The target was a rhodanese domain-containing protein.

Target sequence: MADCLILNVFCVDSEVSYKQLKTMFPSSSIQLFDVRNPDEFEAGHIPGSTNVPLGELQEALRLSSDQFKQRFGVRAPHKEDSSIVVYCQRGRRSATALDIMWALGFSRARHYAGGYSDWVQREEQ

Starting nanobody, numbered sequentially along the chain: QLQLVESGGGLVQAGGSMRLSCAASRNIHGFAQGWHRQAPGKQRELVAKIGGSSTSYADSVKGRFTISRDNTKNTVYLQMNSLKVEDTAVYYCAAGSPGKKEVYWGQGTQVTVSS

In silico complex, binder last:
């Protein structure tokens, strides 16, 4: 949100903070996707997240609901869903993921820009 | 690099209508898009925006202006009806990447509403 003023006309709520993310966990409605590589995900990830690597994201979002569930173990996101959050290590890959999702019609998707690095730091405090 | 070019501005009498166009140099379907205006001596202000299927408008233009887009032509439009002298301004098209936080502006087109 550092440039929300520059994007004032387009300042949709595109980011979530650590605190906002923590408030979303009591609700089982959050759809949290880790777009890092599988090795990174296996080494540690945000609890409750599902790994959808960035290079697979567009193809994954075009799967049928049944195929998506079979492949990832969670329900497929819907274009109107407001609970979609993507993250990566430090925010760069997830910013790309967000733009991919918006181009496919998921215009309520947001990203946790601080990523797993910020998560680990904040959880150790 | 994205380029935006506005067209359709000019002189119109109060009560009249005008349609502005904003052509993009490439595909902008993943961008938020909108129109701003700047009257002499005033700050640039939001007029209308469109993202996904959602639209919103400044209170001063609601019911009179309609934003729309044609994704096959990479073009966004602003239909302006029931124009008032206070709508006189330079109108700017904008497009923004929500993930990359990049905003692109057109050069602007003058709209002059005479009584």
């Amino acid at each position: 949100m550092a440039d929300c003023l520059i994007l004032n006309v387009f300042c949709v709520d595109s980011e979530v903070s650590y605190k906002q993310l923590k408030t979303m966990f009591p609700s089982s409605s959050i759809q949290l996707f880790d777009v890092r590589n599988p090795d990174e995900f296996e080494a540690g990830h945000i609890p409750g997240s599902t790994n959808v690597p960035l290079g697979e994201l567009q193809e994954a979002l075009r799967l049928s609901s049944d195929q998506f569930k079979q492949r990832f173990g969670v329900r497929a996101p819907h274009k109107e869903d407001s609970s979609i959050v993507v993250y990566c290590q430090r925010g760069r890959r997830s910013a790309t993921a967000l733009d991919i999702m918006w181009a496919l019609g998921f215009s309520r998707a947001r990203h946790y820009a601080g990523g797993y690095s910020d998560w680990v730091q904040r959880e150790e405090q | 690099q994205l380029q935006l070019v506005e067209s359709g501005g000019g002189l119109v009498q109060a009560g009249g209508s005008m349609r502005l166009s904003c052509a993009a140099s490439r595909n902008i379907h993943g961008f938020a898009q909108g129109w701003h205006r700047q009257a002499p001596g005033k700050q640039r202000e939001l007029v209308a925006k469109i993202g996904g299927s959602s639209t919103s408008y400044a209170d001063s233009v609601k019911g009179r202006f309609t934003i729309s887009r044609d994704n096959t032509k990479n073009t966004v439009y602003l239909q302006m009806n029931s124009l008032k002298v206070e709508d006189t301004a330079v109108y700017y098209c904008a497009a923004g990447s929500p993930g990359k936080k990049e905003v692109y502006w057109g050069q602007g087109t003058q709209v002059t509403v005479s009584s």

All structures and binding outcomes here were predicted from modeled complexes, not measured.

S97T, in the binder's CDR3, was predicted to weaken binding. Threonine kept the hydroxyl and added a methyl group, but neither the mutant nor the starting nanobody could be placed reliably on the target, so no contact explained the result. The starting nanobody remained the parent sequence, the best design so far.

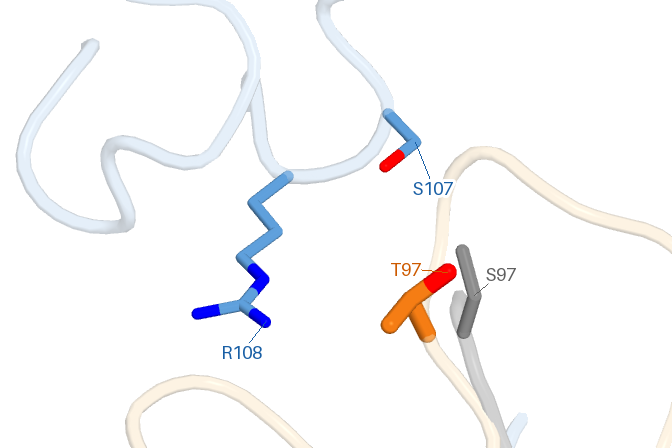
S97T near target S107 and R108, with the old binder laid onto the new pose, the old side chain gray, the new one orange and target residues blue. Here and below, any dashes link polar atoms that lie close in one sampled model; a bond that most other predictions lack is treated as absent in the text.

For G96R/S97R/P98G, the computed binding verdict was unfavorable. These substitutions added positive charge to CDR3 and exchanged a rigid proline for a flexible glycine. No dependable binding mode emerged, and they were dropped.

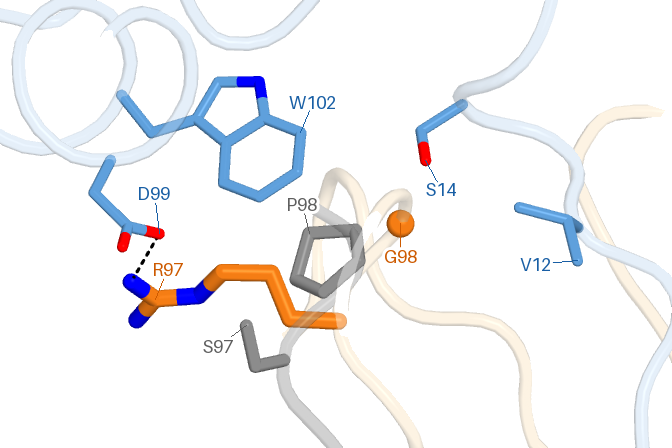
P98G and S97R with target V12, S14, D99 and W102.

Between G99Q/E102V and the parent sequence, the predicted advantage lay with the parent. CDR3 gained an amide and traded an acid for a branched hydrophobic group, but its position on the target stayed uncertain.

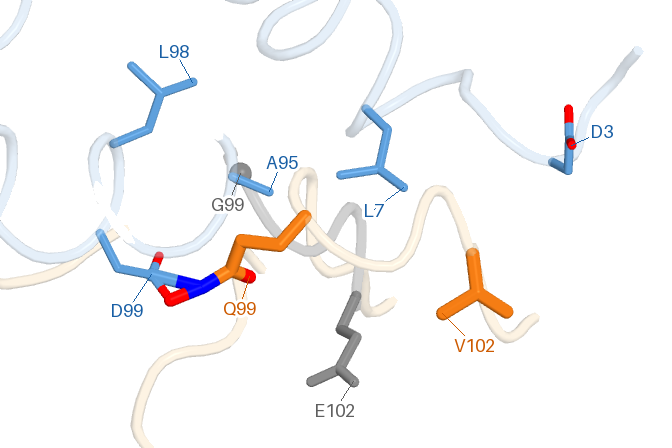
G99Q and E102V with target D3, L7, A95, L98 and D99.

G30M/K49Y/K101W was modeled as probably a worse binder. It put a large hydrophobic or aromatic side chain in each CDR, removing lysines from CDR2 and CDR3. Such groups often anchor interfaces, yet these produced no well-defined complex.

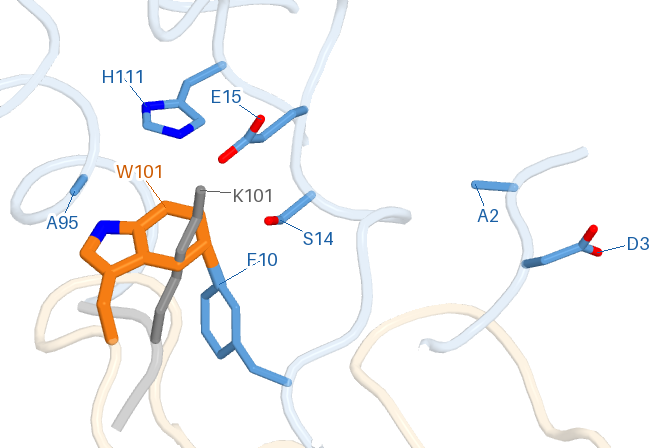
K101W with target residues including D3, F10, E15 and H111.

When assessed, G96R/K101R was predicted to underperform the parent sequence. Arginine can pair with carboxylates, but no trustworthy structure showed whether these CDR3 residues found partners.

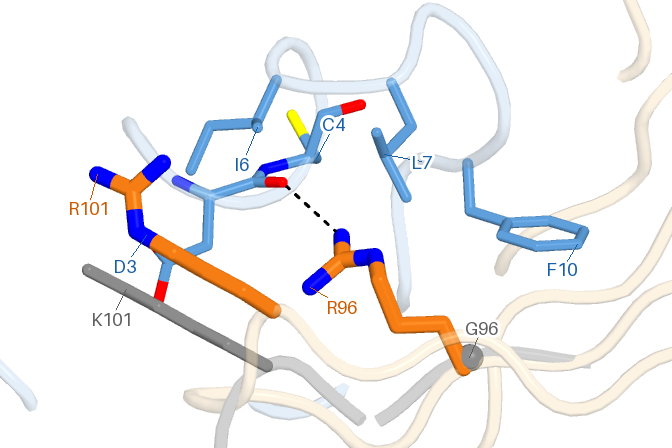
K101R and G96R near target D3, I6, L7 and F10, with the old binder laid onto the new pose.

The G34E/A95V/V103Y mutant was expected to bind more weakly than the parent sequence. An acid in CDR1 and extra bulk in CDR3 left the binding mode unresolved, and with it the cause of the loss.

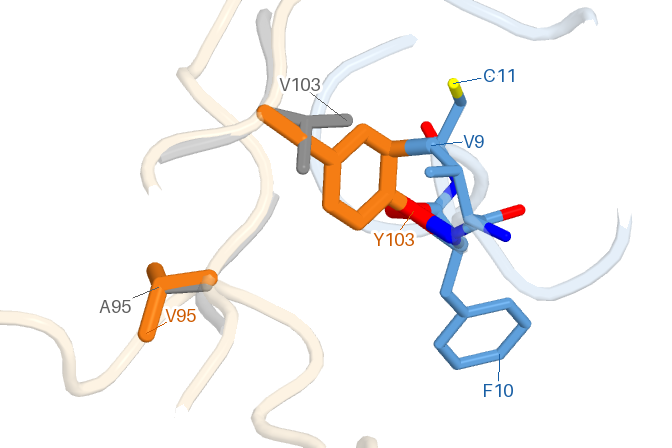
V103Y and A95V near target V9, F10 and C11, with the old binder laid onto the new pose.

G99N weakened predicted binding. Asparagine added a polar group to CDR3 and reduced its backbone freedom, but again there were no reliable contacts to interpret. The parent sequence was still the starting nanobody.

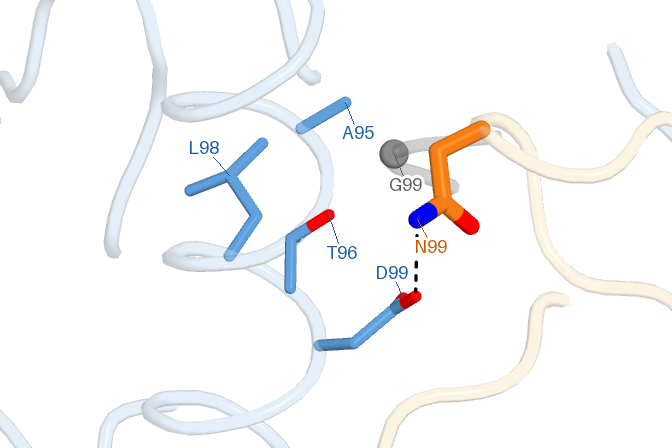
G99N with target A95, T96, L98 and D99.

For H29F/G30Y/F31Y in CDR1, the computed verdict was improved binding. The nanobody now took up a well-defined position against a helical surface of the target. Binder F29 rested on target A103, while Y30 lay against target I100 and A103 and formed a hydrogen bond with target Q58. Binder Y31 made no persistent contact.

Aromatic rings plausibly suited this patch because a small alanine leaves room for a ring to approach the helix, and tyrosine can also reach a polar neighbor. No substitution could be credited alone, and all three passed into the new parent sequence.

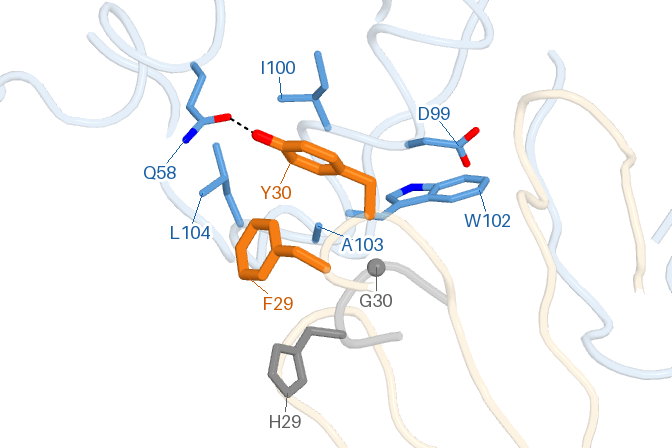
G30Y and H29F with target Q58, I100, A103 and L104.

Comparison of F29Y/Y30H/K101L with that parent sequence gave the parent a large predicted advantage. The substitutions made the rings facing target A103 and I100 more polar and shortened the side chain that had reached target Q58. They also removed the CDR3 lysine that formed salt bridges with target D3 and E15. Any of these changes could have contributed, and the mutant had no reliable placement.

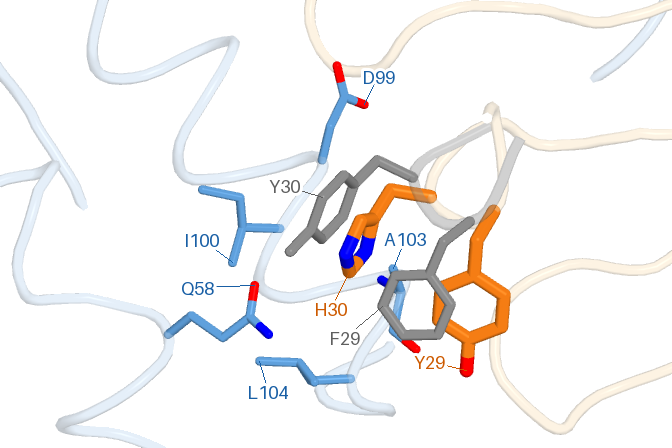
Y30H and F29Y laid onto the earlier pose, near target Q58, I100 and A103.

G52P/A95V/E102F was modeled as probably a far worse binder. In the parent, G52 of CDR2 grazed target W102, A103 and G105. In CDR3, A95 brushed target F10 and E102 had no lasting partner. Proline or valine may have crowded these close approaches, but the mutant complex was too uncertain to tell.

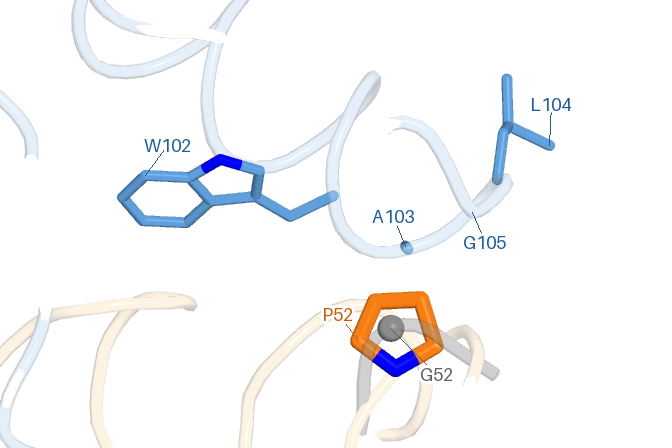
G52P laid onto the earlier pose, near target W102, A103, L104 and G105.

On assessment, A94E fell far below the parent sequence in predicted binding. Binder A94, at the base of CDR3, had sat against V9 in a target loop. Glutamate probably forced a larger, charged group into a nonpolar contact, and the defined binding mode disappeared.

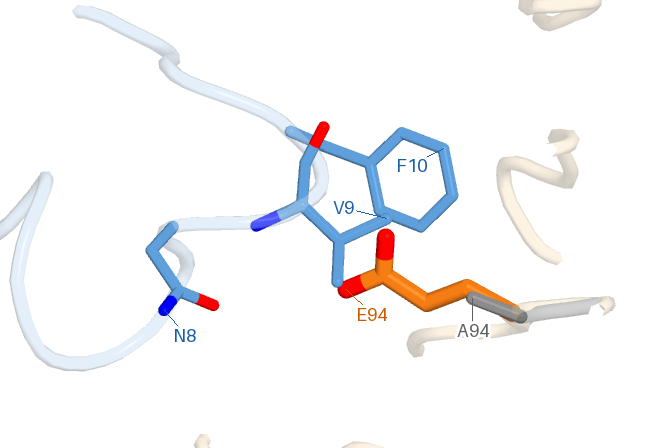
A94E laid onto the earlier pose, near target N8, V9 and F10.

The K49V/S97K mutant was expected to bind much more weakly than the parent sequence. K49 of CDR2 had lain against target F10, a contact that the shorter valine might not reach. S97 of CDR3 had only skimmed target D99. Although a lysine beside that aspartate looked complementary, the pair of substitutions yielded no credible complex.

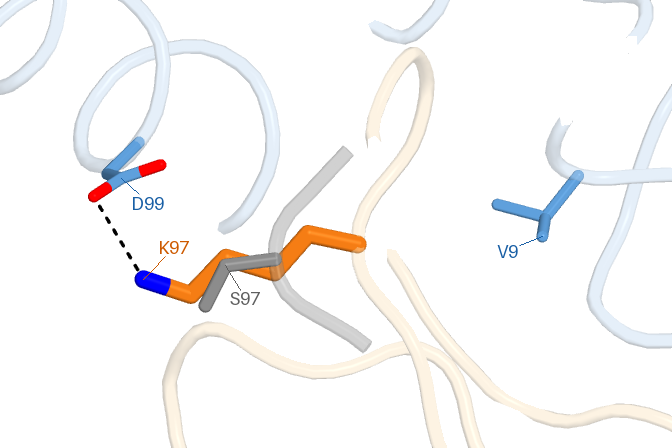
S97K with target V9 and D99.

A32I/A94W/K100Y was predicted to weaken binding greatly. Binder A32 and A94 had contacted target F10 and V9, respectively, and binder K100 had made a backbone hydrogen bond with target D99. The mutant could not be positioned with confidence. Taken with A94E, this suggested limited room at position 94, although the tryptophan was not tested alone.

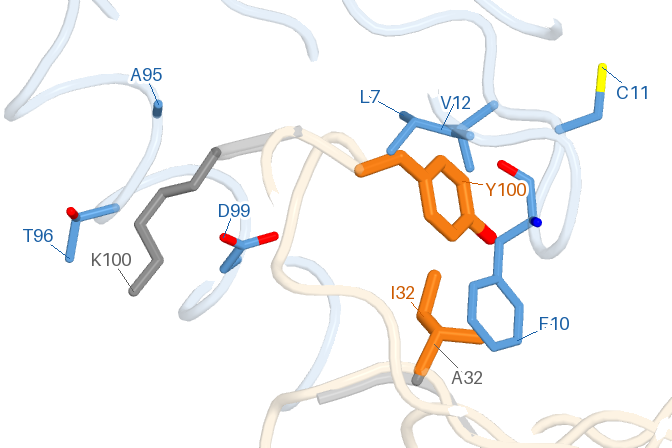
K100Y and A32I laid onto the earlier pose, near target F10, V12, T96 and D99.

For K101S, the computed verdict was much worse binding. The short, neutral serine could not reproduce the lysine's salt bridges with target D3 and E15, and the nanobody lost its defined placement. Charge pairing therefore seemed to matter in this parent sequence, consistent with the earlier mutant containing K101L.

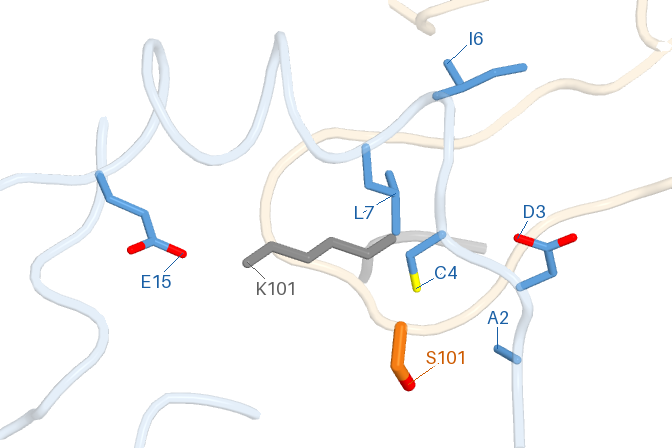
K101S with target residues including D3, I6, L7 and E15.

Set against the parent sequence, G99R was at a large predicted disadvantage. Binder G99 had formed a backbone hydrogen bond with target D99, whereas the mutant had no dependable binding mode. Glycine probably allowed a close approach or a loop shape that arginine could not, despite its complementary charge.

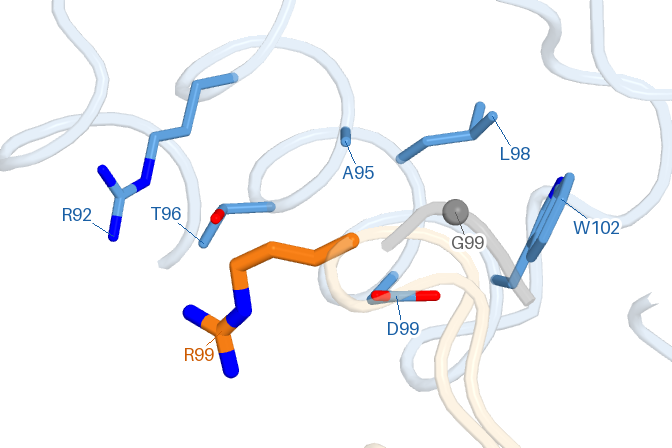
G99R laid onto the earlier pose, near target R92, A95, T96 and D99.

G96A/P98L in CDR3 was modeled as probably a far better binder, and it became the parent sequence. Binder A96 packed against target F10, which glycine had scarcely reached. Binder P98 had touched target V12 and W102. Its replacement nestled among target A95, L98 and W102 and made a backbone hydrogen bond with target D99. Leucine offered a longer nonpolar side chain and the backbone NH that proline lacks, though its contribution could not be separated from that of A96.

The interface also changed elsewhere. Framework H36 gained a hydrogen bond to the backbone of target V9, and both H36 and framework L46 closed against target F10. Binder A94 lost its contact with target V9, K100 its backbone bond with target D99, and K101 its salt bridge with target E15. The new interactions apparently outweighed these losses.

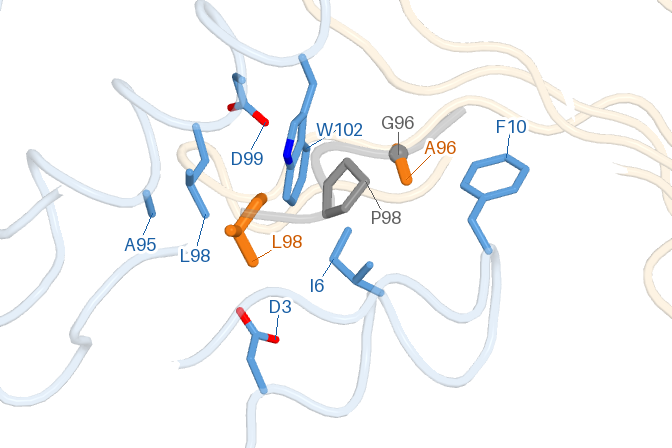
P98L and G96A with target F10, A95, L98, D99 and W102.

When assessed, Y30F/L98A was predicted to underperform the new parent sequence by a wide margin. Binder F30, lacking the hydroxyl, lost the hydrogen bond with target Q58 and touched only target I100. Binder A98 kept the backbone bond with target D99 and contacted target V12 and W102, but no longer reached target A95 or L98.

The nanobody shifted, giving up the framework contacts of H36 and L46 while K101 regained its salt bridge with target E15. Trimming either side chain could have loosened the fit, and neither substitution was kept.

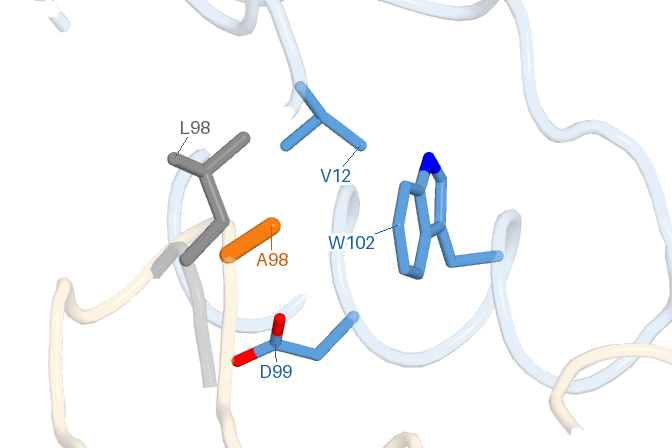
L98A near target V12, D99 and W102, with the old binder laid onto the new pose.

The A32I mutant was expected to bind more strongly than the parent sequence, and it was carried forward. Alanine at this CDR1 position had touched only target F10, whereas isoleucine spanned target F10 and W102, probably filling nonpolar space between the loop and the helix. Binder Y30 also gained contact with target D99, while K49 lost a hydrogen bond to the backbone of target F10. The result suggested that A94W or K100Y had caused the earlier loss with A32I/A94W/K100Y, although the parent had changed in between.

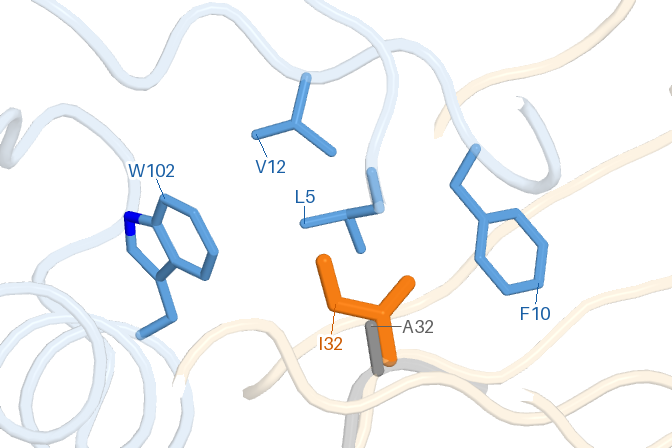
A32I with target L5, F10, V12 and W102.

S56D/E102R was predicted to weaken binding and was not retained. In CDR2, S56 had lacked a steady partner, and aspartate merely brushed target C11. In CDR3, the charge reversal exchanged a glancing contact with target I6 for one with target L7. These marginal contacts did not explain the loss.

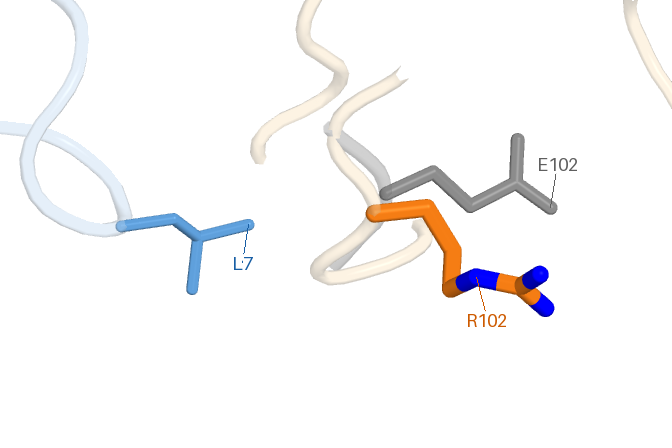
E102R with target L7.

The best design overall carried H29F/G30Y/F31Y/A32I/G96A/P98L. It had a confidently modeled interface and was predicted to bind far better than the starting nanobody.

Final sequence: QLQLVESGGGLVQAGGSMRLSCAASRNIFYYIQGWHRQAPGKQRELVAKIGGSSTSYADSVKGRFTISRDNTKNTVYLQMNSLKVEDTAVYYCAAASLGKKEVYWGQGTQVTVSS

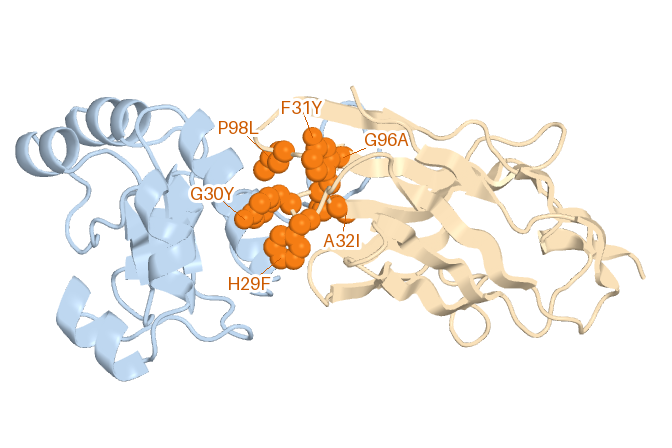
The whole final complex, with the target pale blue, the binder pale orange and side chains that differ from the start as orange spheres.

The predictions favored a largely nonpolar surface covering both the target loop around V9 and F10 and the target helix from A95 to L104. On the helix, they favored aromatic rings at binder positions 29 and 30, with a tyrosine hydroxyl at 30 for target Q58, and a leucine at 98 reaching target A95, L98 and W102. A branched aliphatic residue at 32 linked target W102 to F10. Binder H36, L46, K49 and the small alanines at 94 and 96 surrounded that same F10, while binder V103 and W105 covered target V9. Target D99 was held by hydrogen bonds from binder S97 and the backbone at 98 and 99.

The predictions disfavored charge or bulk at binder position 94, arginine in place of G99, and trimming positions 30 and 98 together. Removing K101 was costly while it formed salt bridges, although in the final model it lay near the like-charged target R92 and its value there was untested. No mutant that introduced a charged residue improved predicted binding; the gains came with aromatic and aliphatic side chains that fitted the target's surface.